The binder covers a patch of the ADP-ribose 1''-phosphate phosphatase of Wickerhamomyces where strands lie between helices and loops, presenting a mixture of aliphatic, aromatic and polar side chains. The binder is a nanobody, numbered sequentially along its chain, as is the target. All structures and outcomes described here are computed predictions, and none has been measured.

Target sequence: MSINYIKGDLLKLLKSPIQKYILHSCNCLGSWGGGFAYQLSNRYPQARQAYERYCSDNTNTLGTAILIPSDDHKYQIICLFTSMGGGGLQDSPNEILKNTEKALNHLKTKIDEDSEIHMPMINSGIFRTPWEDTTNILQKFNYKYNVYVL

Starting nanobody: QVQLQESGGGLVQAGGSLRLSCAASGRTSSLIIMGWFRKAPGKEREFVAAIFVLFGFTYYADSVKGRFAFSRDNAKNTVYLQMNSLKPEDTAVYYCVAAEKFSLRWASSSSWSYWGQGTQVTVSS

Structure prediction before any mutation:
Amino acid sequence: MSINYIKGDLLKLLKSPIQKYILHSCNCLGSWGGGFAYQLSNRYPQARQAYERYCSDNTNTLGTAILIPSDDHKYQIICLFTSMGGGGLQDSPNEILKNTEKALNHLKTKIDEDSEIHMPMINSGIFRTPWEDTTNILQKFNYKYNVYVL
Amino acid sequence: QVQLQESGGGLVQAGGSLRLSCAASGRTSSLIIMGWFRKAPGKEREFVAAIFVLFGFTYYADSVKGRFAFSRDNAKNTVYLQMNSLKPEDTAVYYCVAAEKFSLRWASSSSWSYWGQGTQVTVSS
């Protein structure tokens, strides 16, 4: 397990001829309205539609993870369902942390435990969860994390 | 456990078409991805196509793009490989494959947990 920090915008800096995992946290309503999710929705409209359809068709997504391929096939987008709503006032930081851990446990059934993951600082913006609390959860798993900090 | 049963192989003339089927049974709800590999005499196993079970997105090897179409019937837990414009170099044993975990190296045969017995496809010139 490792946590490496990279200064810069993930989607601008991550360029590779080989496919990579991109991880982000998202809501169960199917709304990519802010932050990194908004960047994904603008760049990958097919992936956005798949996420929206999944949320419309499924009602028990909190604490789970899915994989959605990006439109250009360069990435597998890991969606962690960590909040019920799109705003920070509907979900407490403790609930977001619990659901982050549940979603990462679910992810273990879907990808290899030593996988390399590229991600923003999840949960820290709109959801007002201290990054240190999220890193305590990340350290419970054996992934190689590359965290992009603006 | 998951069991995979291929069918639909056979002999076809170059330029012809053939449709392969693969029925999955057992704990099929745990599958994330299904695919096809092929092995020609004197060659290593070669990735042909993959389909994401949840969303139905498909991937193809460059050698078959535009000629092969991969699809899934969720109700029957069955996948199909429609092979058109067949060439003699498509002659191989075709294996249905599946995995419960996704791998970024899905073109590698070692990334797949379940393998069918194979079905022979022979394309005559």
């Amino acid at each position: 397990m490792s946590i490496n920090y990279i200064k810069g915008d993930l989607l601008k800096l991550l360029k590779s001829p080989i496919q990579k995992y991109i991880l982000h946290s998202c809501n169960c309503l199917g709304s990519w309205g802010g932050g990194f999710a908004y960047q994904l929705s603008n760049r990958y409209p097919q992936a956005r539609q798949a996420y929206e359809r999944y949320c419309s068709d499924n009602t028990n997504t909190l604490g789970t993870a899915i994989l959605i391929p990006s439109d250009d096939h360069k990435y597998q987008i890991i969606c962690l369902f960590t909040s019920m709503g799109g705003g920070g006032l509907q979900d407490s930081p403790n609930e977001i942390l619990k659901n982050t851990e549940k979603a990462l446990n679910h992810l273990k059934t879907k990808i290899d435990e030593d996988s390399e993951i590229h991600m923003p600082m999840i949960n820290s913006g709109i959801f007002r969860t201290p990054w240190e609390d999220t890193t305590n959860i990340l350290q419970k798993f054996n992934y190689k994390y590359n965290v992009y900090v603006l | 456990q998951v069991q995979l049963q291929e069918s639909g192989g056979g002999l076809v003339q170059a330029g012809g078409s053939l449709r392969l089927s693969c029925a999955a049974s057992g704990r099929t709800s745990s599958l994330i991805i299904m695919g096809w590999f092929r092995k020609a005499p004197g060659k290593e196993r070669e990735f042909v196509a993959a389909i994401f079970v949840l969303f139905g997105f498909t991937y193809y090897a460059d050698s078959v793009k535009g000629r092969f179409a991969f699809s899934r019937d969720n109700a029957k837990n069955t996948v199909y490989l429609q092979m058109n414009s067949l060439k003699p170099e498509d002659t191989a044993v075709y294996y249905c494959v599946a995995a419960e975990k996704f791998s970024l190296r899905w073109a590698s045969s070692s990334s797949w947990s379940y393998w069918g017995q194979g079905t022979q496809v022979t394309v005559s010139s």

Each variant is made from the incumbent, the best design so far, and is compared with it. Mutations always belong to the nanobody, whose starting contacts come from its three binding loops, CDR1, CDR2 and CDR3.

The first variant carries p.Lys101Tyr in CDR3, where the lysine donates a hydrogen bond to the backbone of target Lys108 and rests against Thr109 and Lys110. It underperforms badly in silico, and no reliable bound arrangement emerges. A rigid ring probably cannot reproduce the way lysine's flexible stem delivers an amine to the backbone.

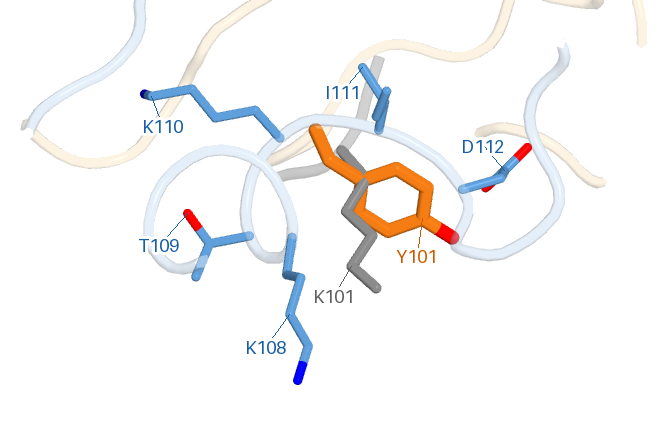
The p.Lys101Tyr site beside target Lys108, Thr109 and Lys110, with the old side chain gray, the new one orange and target residues blue. Dashes in these pictures mark polar contacts in a single prediction; the text follows the consensus of the predictions, so the two can differ.

The next combines p.Phe55Leu, p.Phe57Met and p.Lys101Ser. In CDR2, Phe55 lies against target Ala50, Tyr54 and Ile68, and Phe57 against Ala50 and Pro69, while Lys101 holds the backbone of target Lys108. The variant underperforms by a wide margin in silico, again without a dependable docking position. Loss of the lysine is a plausible cause, though the three mutations cannot be separated.

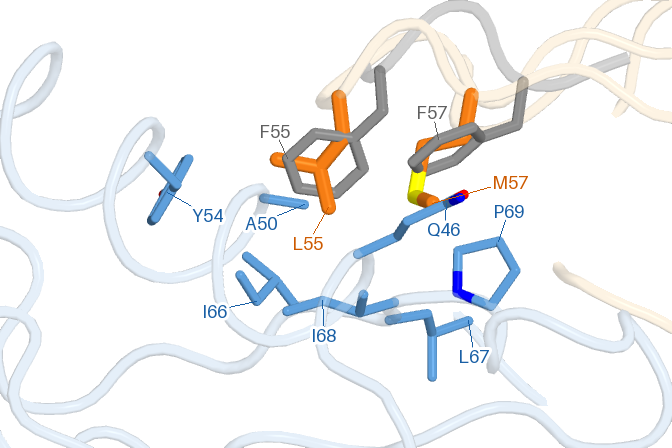
Mutations p.Phe55Leu and p.Phe57Met near target Ala50, Tyr54, Ile68 and Pro69.

With p.Phe102Met, CDR3 gives up a ring that contacts target Tyr21, Leu67 and Gln76, at a position whose backbone hydrogen-bonds to that of Lys110. The result is level in silico, and the incumbent stays. Methionine keeps these contacts and adds a backbone hydrogen bond to target Tyr21, suggesting that a long, pliable hydrophobic chain can substitute for the ring.

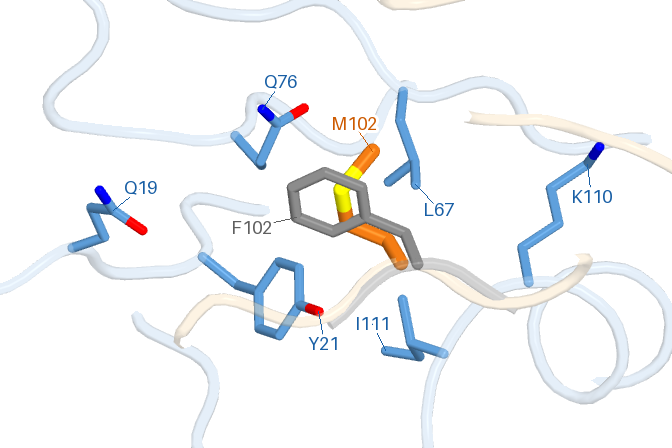
Mutation p.Phe102Met among target Tyr21, Leu67, Gln76 and Lys110.

In CDR1, p.Ile32Trp replaces a residue that leans on target Lys110. This variant underperforms in silico, although tryptophan reaches target Ile66 and Leu67 as well as Lys110. The extra contacts do not explain the decline; the bulky indole may crowd its surroundings.

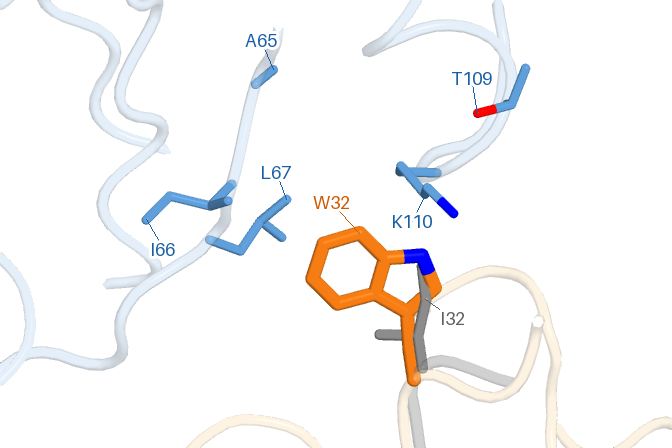
Mutation p.Ile32Trp beside target Ile66, Leu67 and Lys110.

Another variant joins p.Leu54Met, p.Tyr59His and p.Ser103Gln. In CDR2, Leu54 meets target Tyr54 and Ile66, and Tyr59 meets His73; in CDR3, Ser103 grazes target Tyr21. Together the mutations underperform in silico. Methionine keeps the leucine's partners and glutamine hydrogen-bonds to target Asp112, but histidine scarcely reaches His73, and nanobody Leu104 loses target Gln76. The lost packing may outweigh the new bond.

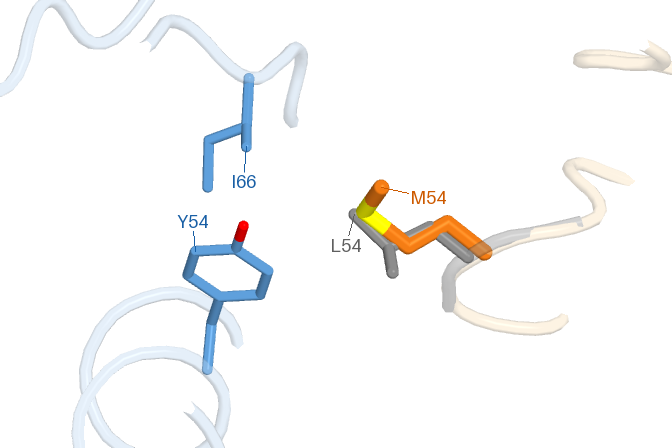
Mutation p.Leu54Met next to target Tyr54 and Ile66.

On its own, p.Phe55Leu removes the ring lying against target Ala50, Tyr54 and Ile68. The variant outperforms in silico and becomes the incumbent. Leucine only brushes target Tyr54, Leu67 and Ile68, but nanobody Tyr59 gains a hydrogen bond to target Gln76. A smaller side chain may let CDR2 settle more comfortably.

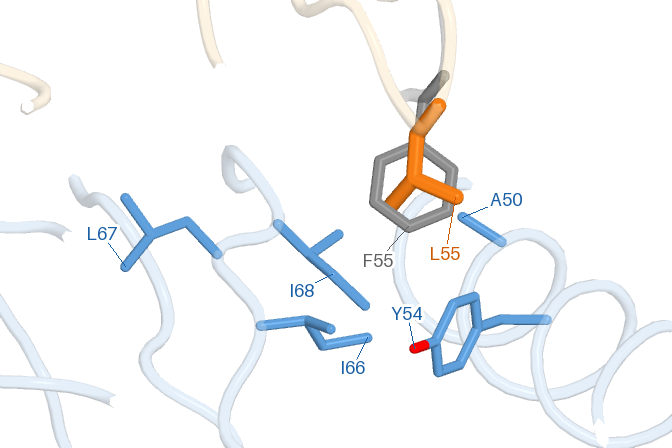
Mutation p.Phe55Leu with target Ala50, Tyr54, Leu67 and Ile68.

Also in CDR2, p.Phe52Glu puts a carboxylate in place of a ring resting on target Pro69 and Gln76. It outperforms in silico and is carried forward. Glutamate makes no persistent contact with the target, so the contacts leave the gain unexplained, although the ring is evidently dispensable in the model.

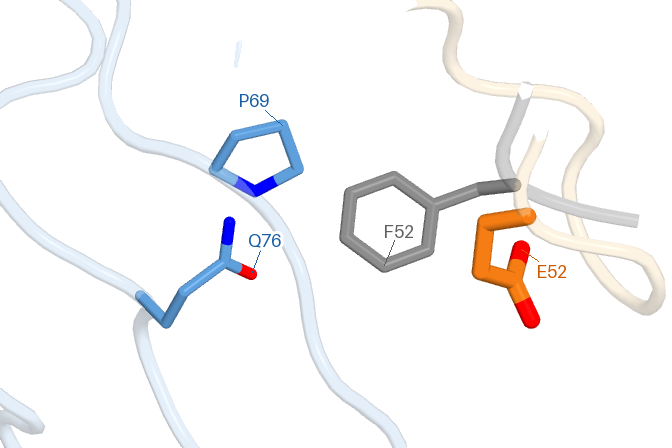
Mutation p.Phe52Glu near target Pro69 and Gln76.

The CDR3 mutation p.Glu100Asn neutralizes a residue that only skims target Thr109. Performance in silico is essentially unchanged, and the mutation is not kept. Asparagine stays just as marginal, while nanobody Ile32 slips off target Lys110. Charge seems to matter little at this peripheral position.

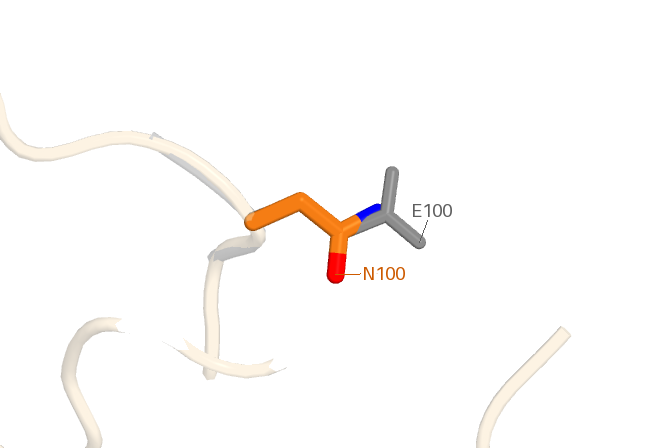
Mutation p.Glu100Asn, with no target residue close enough to be drawn.

Next, p.Phe57Leu replaces a ring that now spans target Ala50, Ile68 and Pro69. The variant underperforms severely in silico. Leucine retains Ile68 and Pro69 but misses Ala50, and nanobody Trp106 loses its packing against target Gln19. Phenylalanine probably has the reach to bridge helix and strand, which hydrophobicity alone cannot supply.

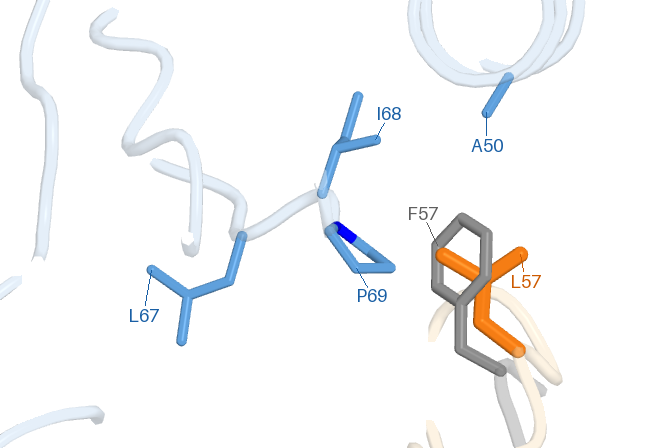
Mutation p.Phe57Leu against target Ala50, Ile68 and Pro69.

The following variant brings together p.Leu55Phe, p.Lys101Asn and p.Phe102Ile. In the incumbent, Leu55 touches target Tyr54; Lys101 bonds to target Lys108 and lies along Thr109, Lys110 and Ile111; and Phe102 contacts target Tyr21, Leu67, Gln76 and the Lys110 backbone. In silico it underperforms heavily, with no trustworthy placement on the target. No single mutation can be blamed, but every replacement of Lys101 so far has ended this way.

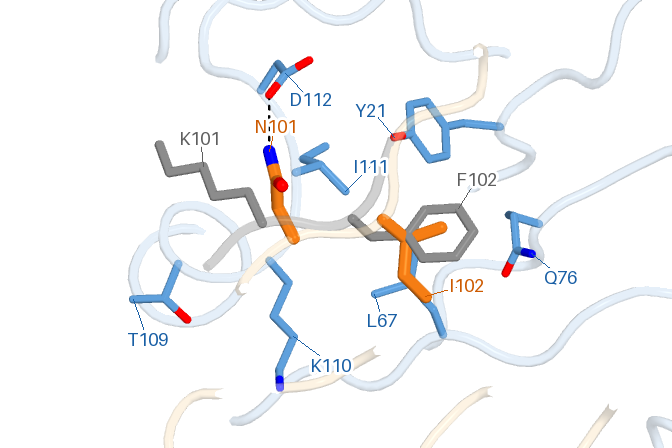
Mutations p.Phe102Ile and p.Lys101Asn near target Tyr21, Leu67, Thr109 and Lys110.

All three loops change with p.Ile32Tyr, p.Leu54Glu and p.Trp106Tyr. Beforehand, Ile32 rests on target Lys110, Leu54 lightly touches target Tyr54, Ile66 and Lys110, and Trp106 lies against target Gln19. The combination outperforms in silico, and all three mutations enter the incumbent. Glu54 forms a salt bridge with target Lys110, on which Tyr32 also rests; Tyr106 has little contact with target Gln19, and nanobody Leu55 gains target Ile66. Pairing the lysine's charge is an attractive explanation, but no variant isolates it.

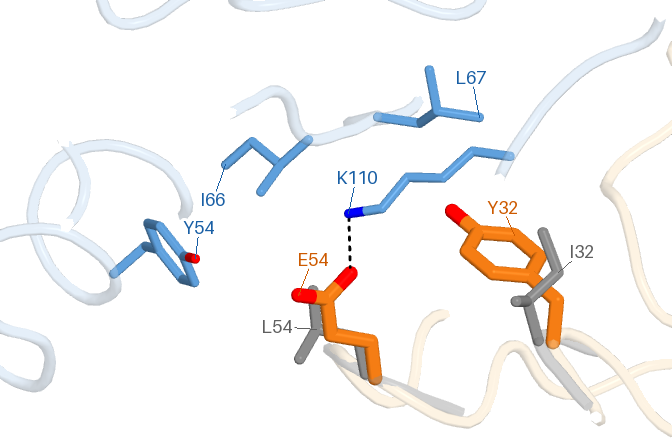
Mutations p.Leu54Glu and p.Ile32Tyr beside target Tyr54, Ile66 and Lys110.

The mutation p.Phe102Ser strips away the ring contacting target Tyr21, Leu67 and Gln76. It underperforms in silico. Serine preserves the backbone bond to target Lys110 and hydrogen-bonds to Tyr21, but the packing disappears. A polar contact apparently cannot compensate for leaving this site unfilled.

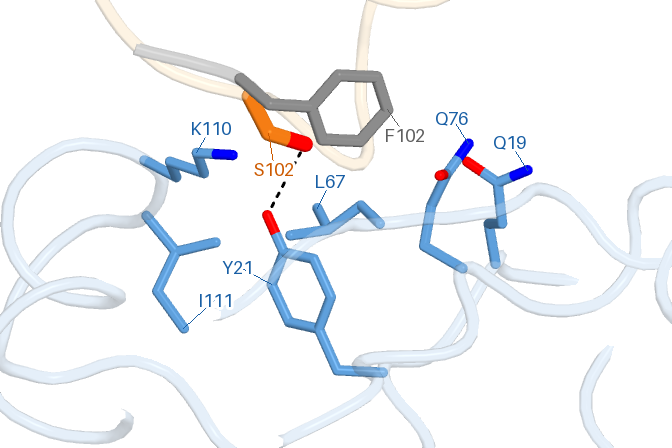
Mutation p.Phe102Ser among target Tyr21, Leu67, Gln76 and Lys110.

A further variant combines p.Tyr32Phe, p.Leu55Phe and p.Phe57Tyr. The old residues touch, respectively, target Lys110; Tyr54 and Ile66; and Ala50, Ile68 and Pro69. This set underperforms sharply in silico. Phe32 adds target Leu67 and Phe55 keeps the leucine's partners, but Tyr57 holds only target Pro69, which nanobody Tyr59 loses. The added hydroxyl may dislodge the ring at 57, although the renewed bulk at 55 could also contribute.

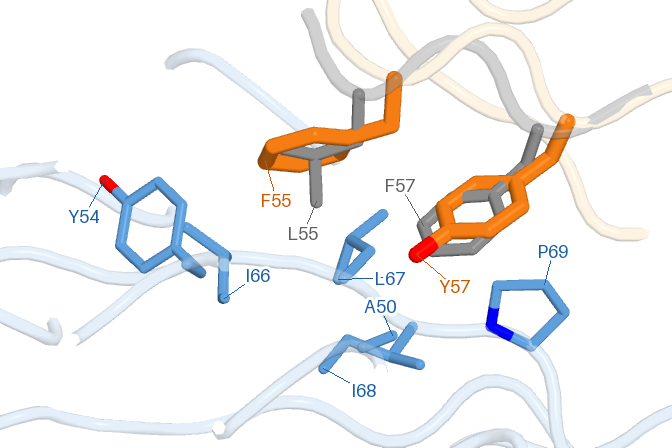
Mutations p.Phe57Tyr and p.Leu55Phe near target Ala50, Tyr54, Ile66, Ile68 and Pro69.

With p.Glu52Thr, p.Phe57Thr and p.Ser108Arg, two nanobody residues lacking stable target contacts change alongside the ring that covers target Ala50, Ile68 and Pro69. The variant underperforms in silico. Thr52 and Arg108 remain unengaged, and Thr57 reaches only target Pro69. Reduced coverage at 57 is the likeliest cause, though it is not tested alone here.

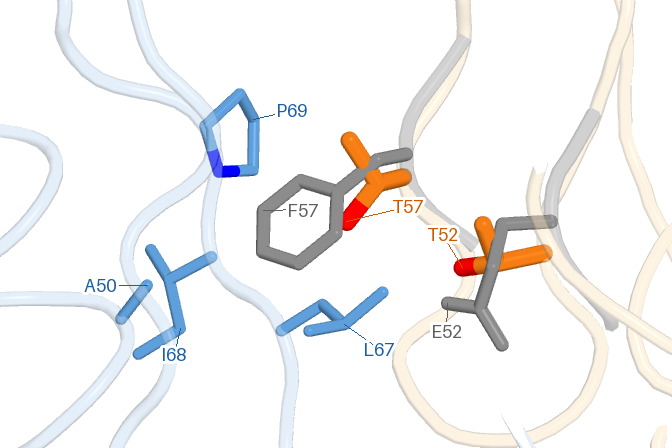
Mutations p.Phe57Thr and p.Glu52Thr with target Ala50, Ile68 and Pro69.

In p.Phe102Leu, a branched aliphatic chain replaces the ring set against target Tyr21, Leu67 and Gln76. In silico, the leucine variant underperforms. It has backbone hydrogen bonds with target Tyr21 and Lys110 but packs only against Gln76. Comparison with methionine suggests that the side chain must be long enough to reach target Leu67 and lie against Tyr21.

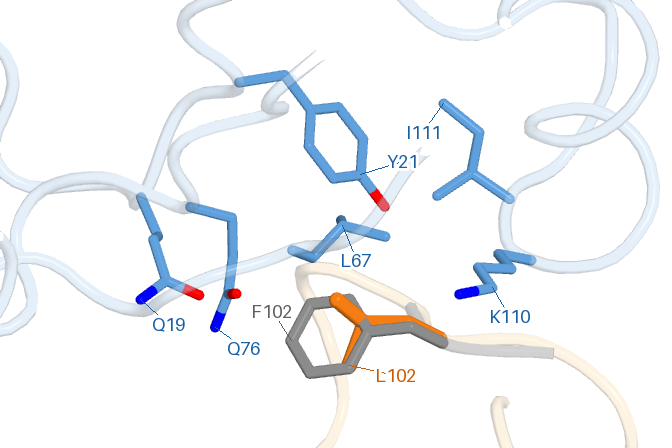
Mutation p.Phe102Leu among target Tyr21, Leu67, Gln76 and Lys110.

At the adjacent position, p.Ser103Trp enlarges a residue that just grazes target Tyr21. The variant underperforms in silico. Tryptophan lies against target Asp112, where a largely nonpolar ring may shield the carboxylate from water without satisfying it. Glutamine also reached this aspartate in a variant that fell behind, so a small residue may simply suit the loop better.

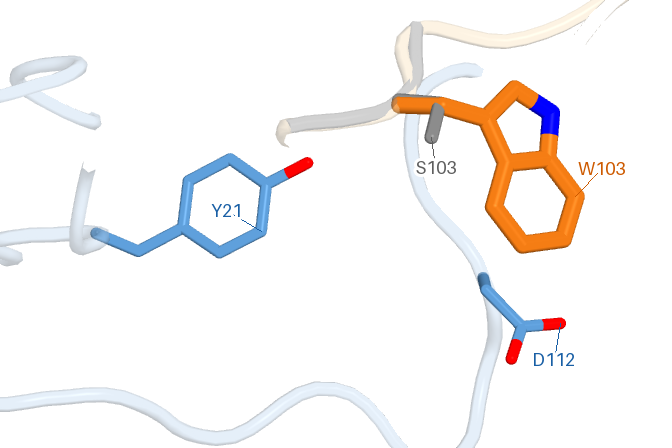
Mutation p.Ser103Trp between target Tyr21 and Asp112.

The mutations p.Tyr32Val, p.Leu55Ile and p.Phe102Tyr alter residues that contact, respectively, target Lys110; Tyr54 and Ile66; and Tyr21, Leu67 and Gln76. Their combination underperforms greatly in silico. Val32 keeps target Lys110, and Tyr102 retains the ring's contacts. New hydrogen bonds link nanobody Tyr102, Glu52 and Glu54 to target Gln19, Gln76 and Tyr54, respectively, while Ile55 loses target Ile66 and nanobody Leu104 loses target Gln76. The lost packing may matter, but the contacts do not readily account for so large a decline.

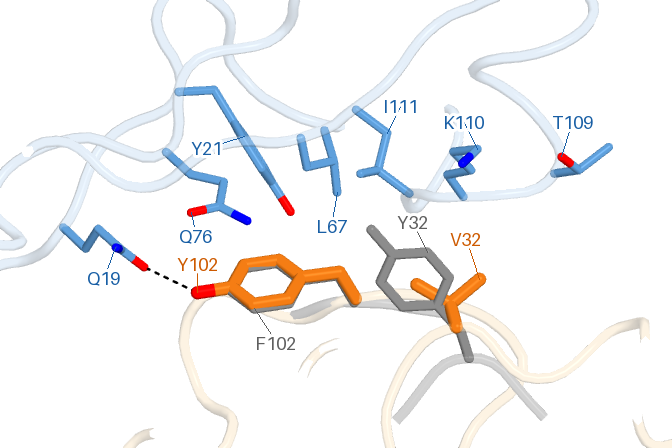
Mutations p.Phe102Tyr and p.Tyr32Val near target Gln19, Tyr21, Leu67, Gln76 and Lys110.

The best design overall is the incumbent carrying p.Ile32Tyr, p.Phe52Glu, p.Leu54Glu, p.Phe55Leu and p.Trp106Tyr. It far outperforms the starting nanobody in silico, and its interface is predicted with confidence.

Final nanobody: QVQLQESGGGLVQAGGSLRLSCAASGRTSSLYIMGWFRKAPGKEREFVAAIEVELGFTYYADSVKGRFAFSRDNAKNTVYLQMNSLKPEDTAVYYCVAAEKFSLRYASSSSWSYWGQGTQVTVSS

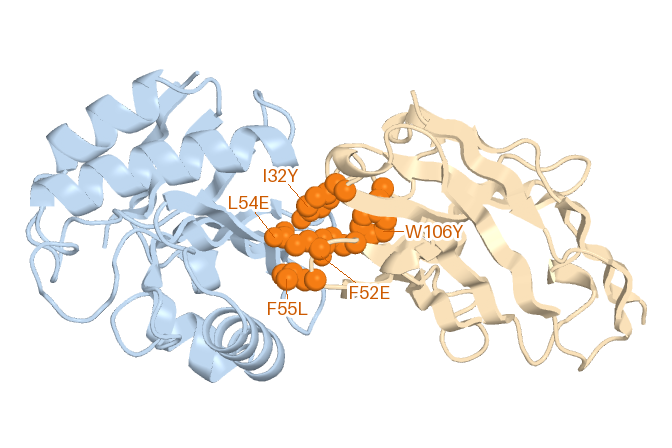
The whole final complex, with the target pale blue, the nanobody pale orange and side chains that differ from the start as orange spheres.

The predictions favor a binder that surrounds target Lys110 and its neighbors. Nanobody Lys101 supplies a long, flexible donor to the backbone of target Lys108, and position 102 pairs with the backbone of Lys110. Tyr32 rests on that same target lysine and Glu54 matches its charge, although their benefit is seen only together with p.Trp106Tyr.

On the hydrophobic surfaces, the predictions favor side chains of the appropriate reach: phenylalanine at 57 across target Ala50, Ile68 and Pro69, phenylalanine or methionine at 102 against target Tyr21, Leu67 and Gln76, and the smaller leucine at 55 beside target Tyr54 and Ile66. Nanobody Tyr59 and Leu104 complete the interface around target Gln76, and position 52 does better with glutamate than with phenylalanine. The predictions disfavor replacing Lys101 or Phe57, placing serine or leucine at 102, and introducing tryptophan at 32 or 103. Additional hydrogen bonds gained where packing is lost bring no predicted advantage.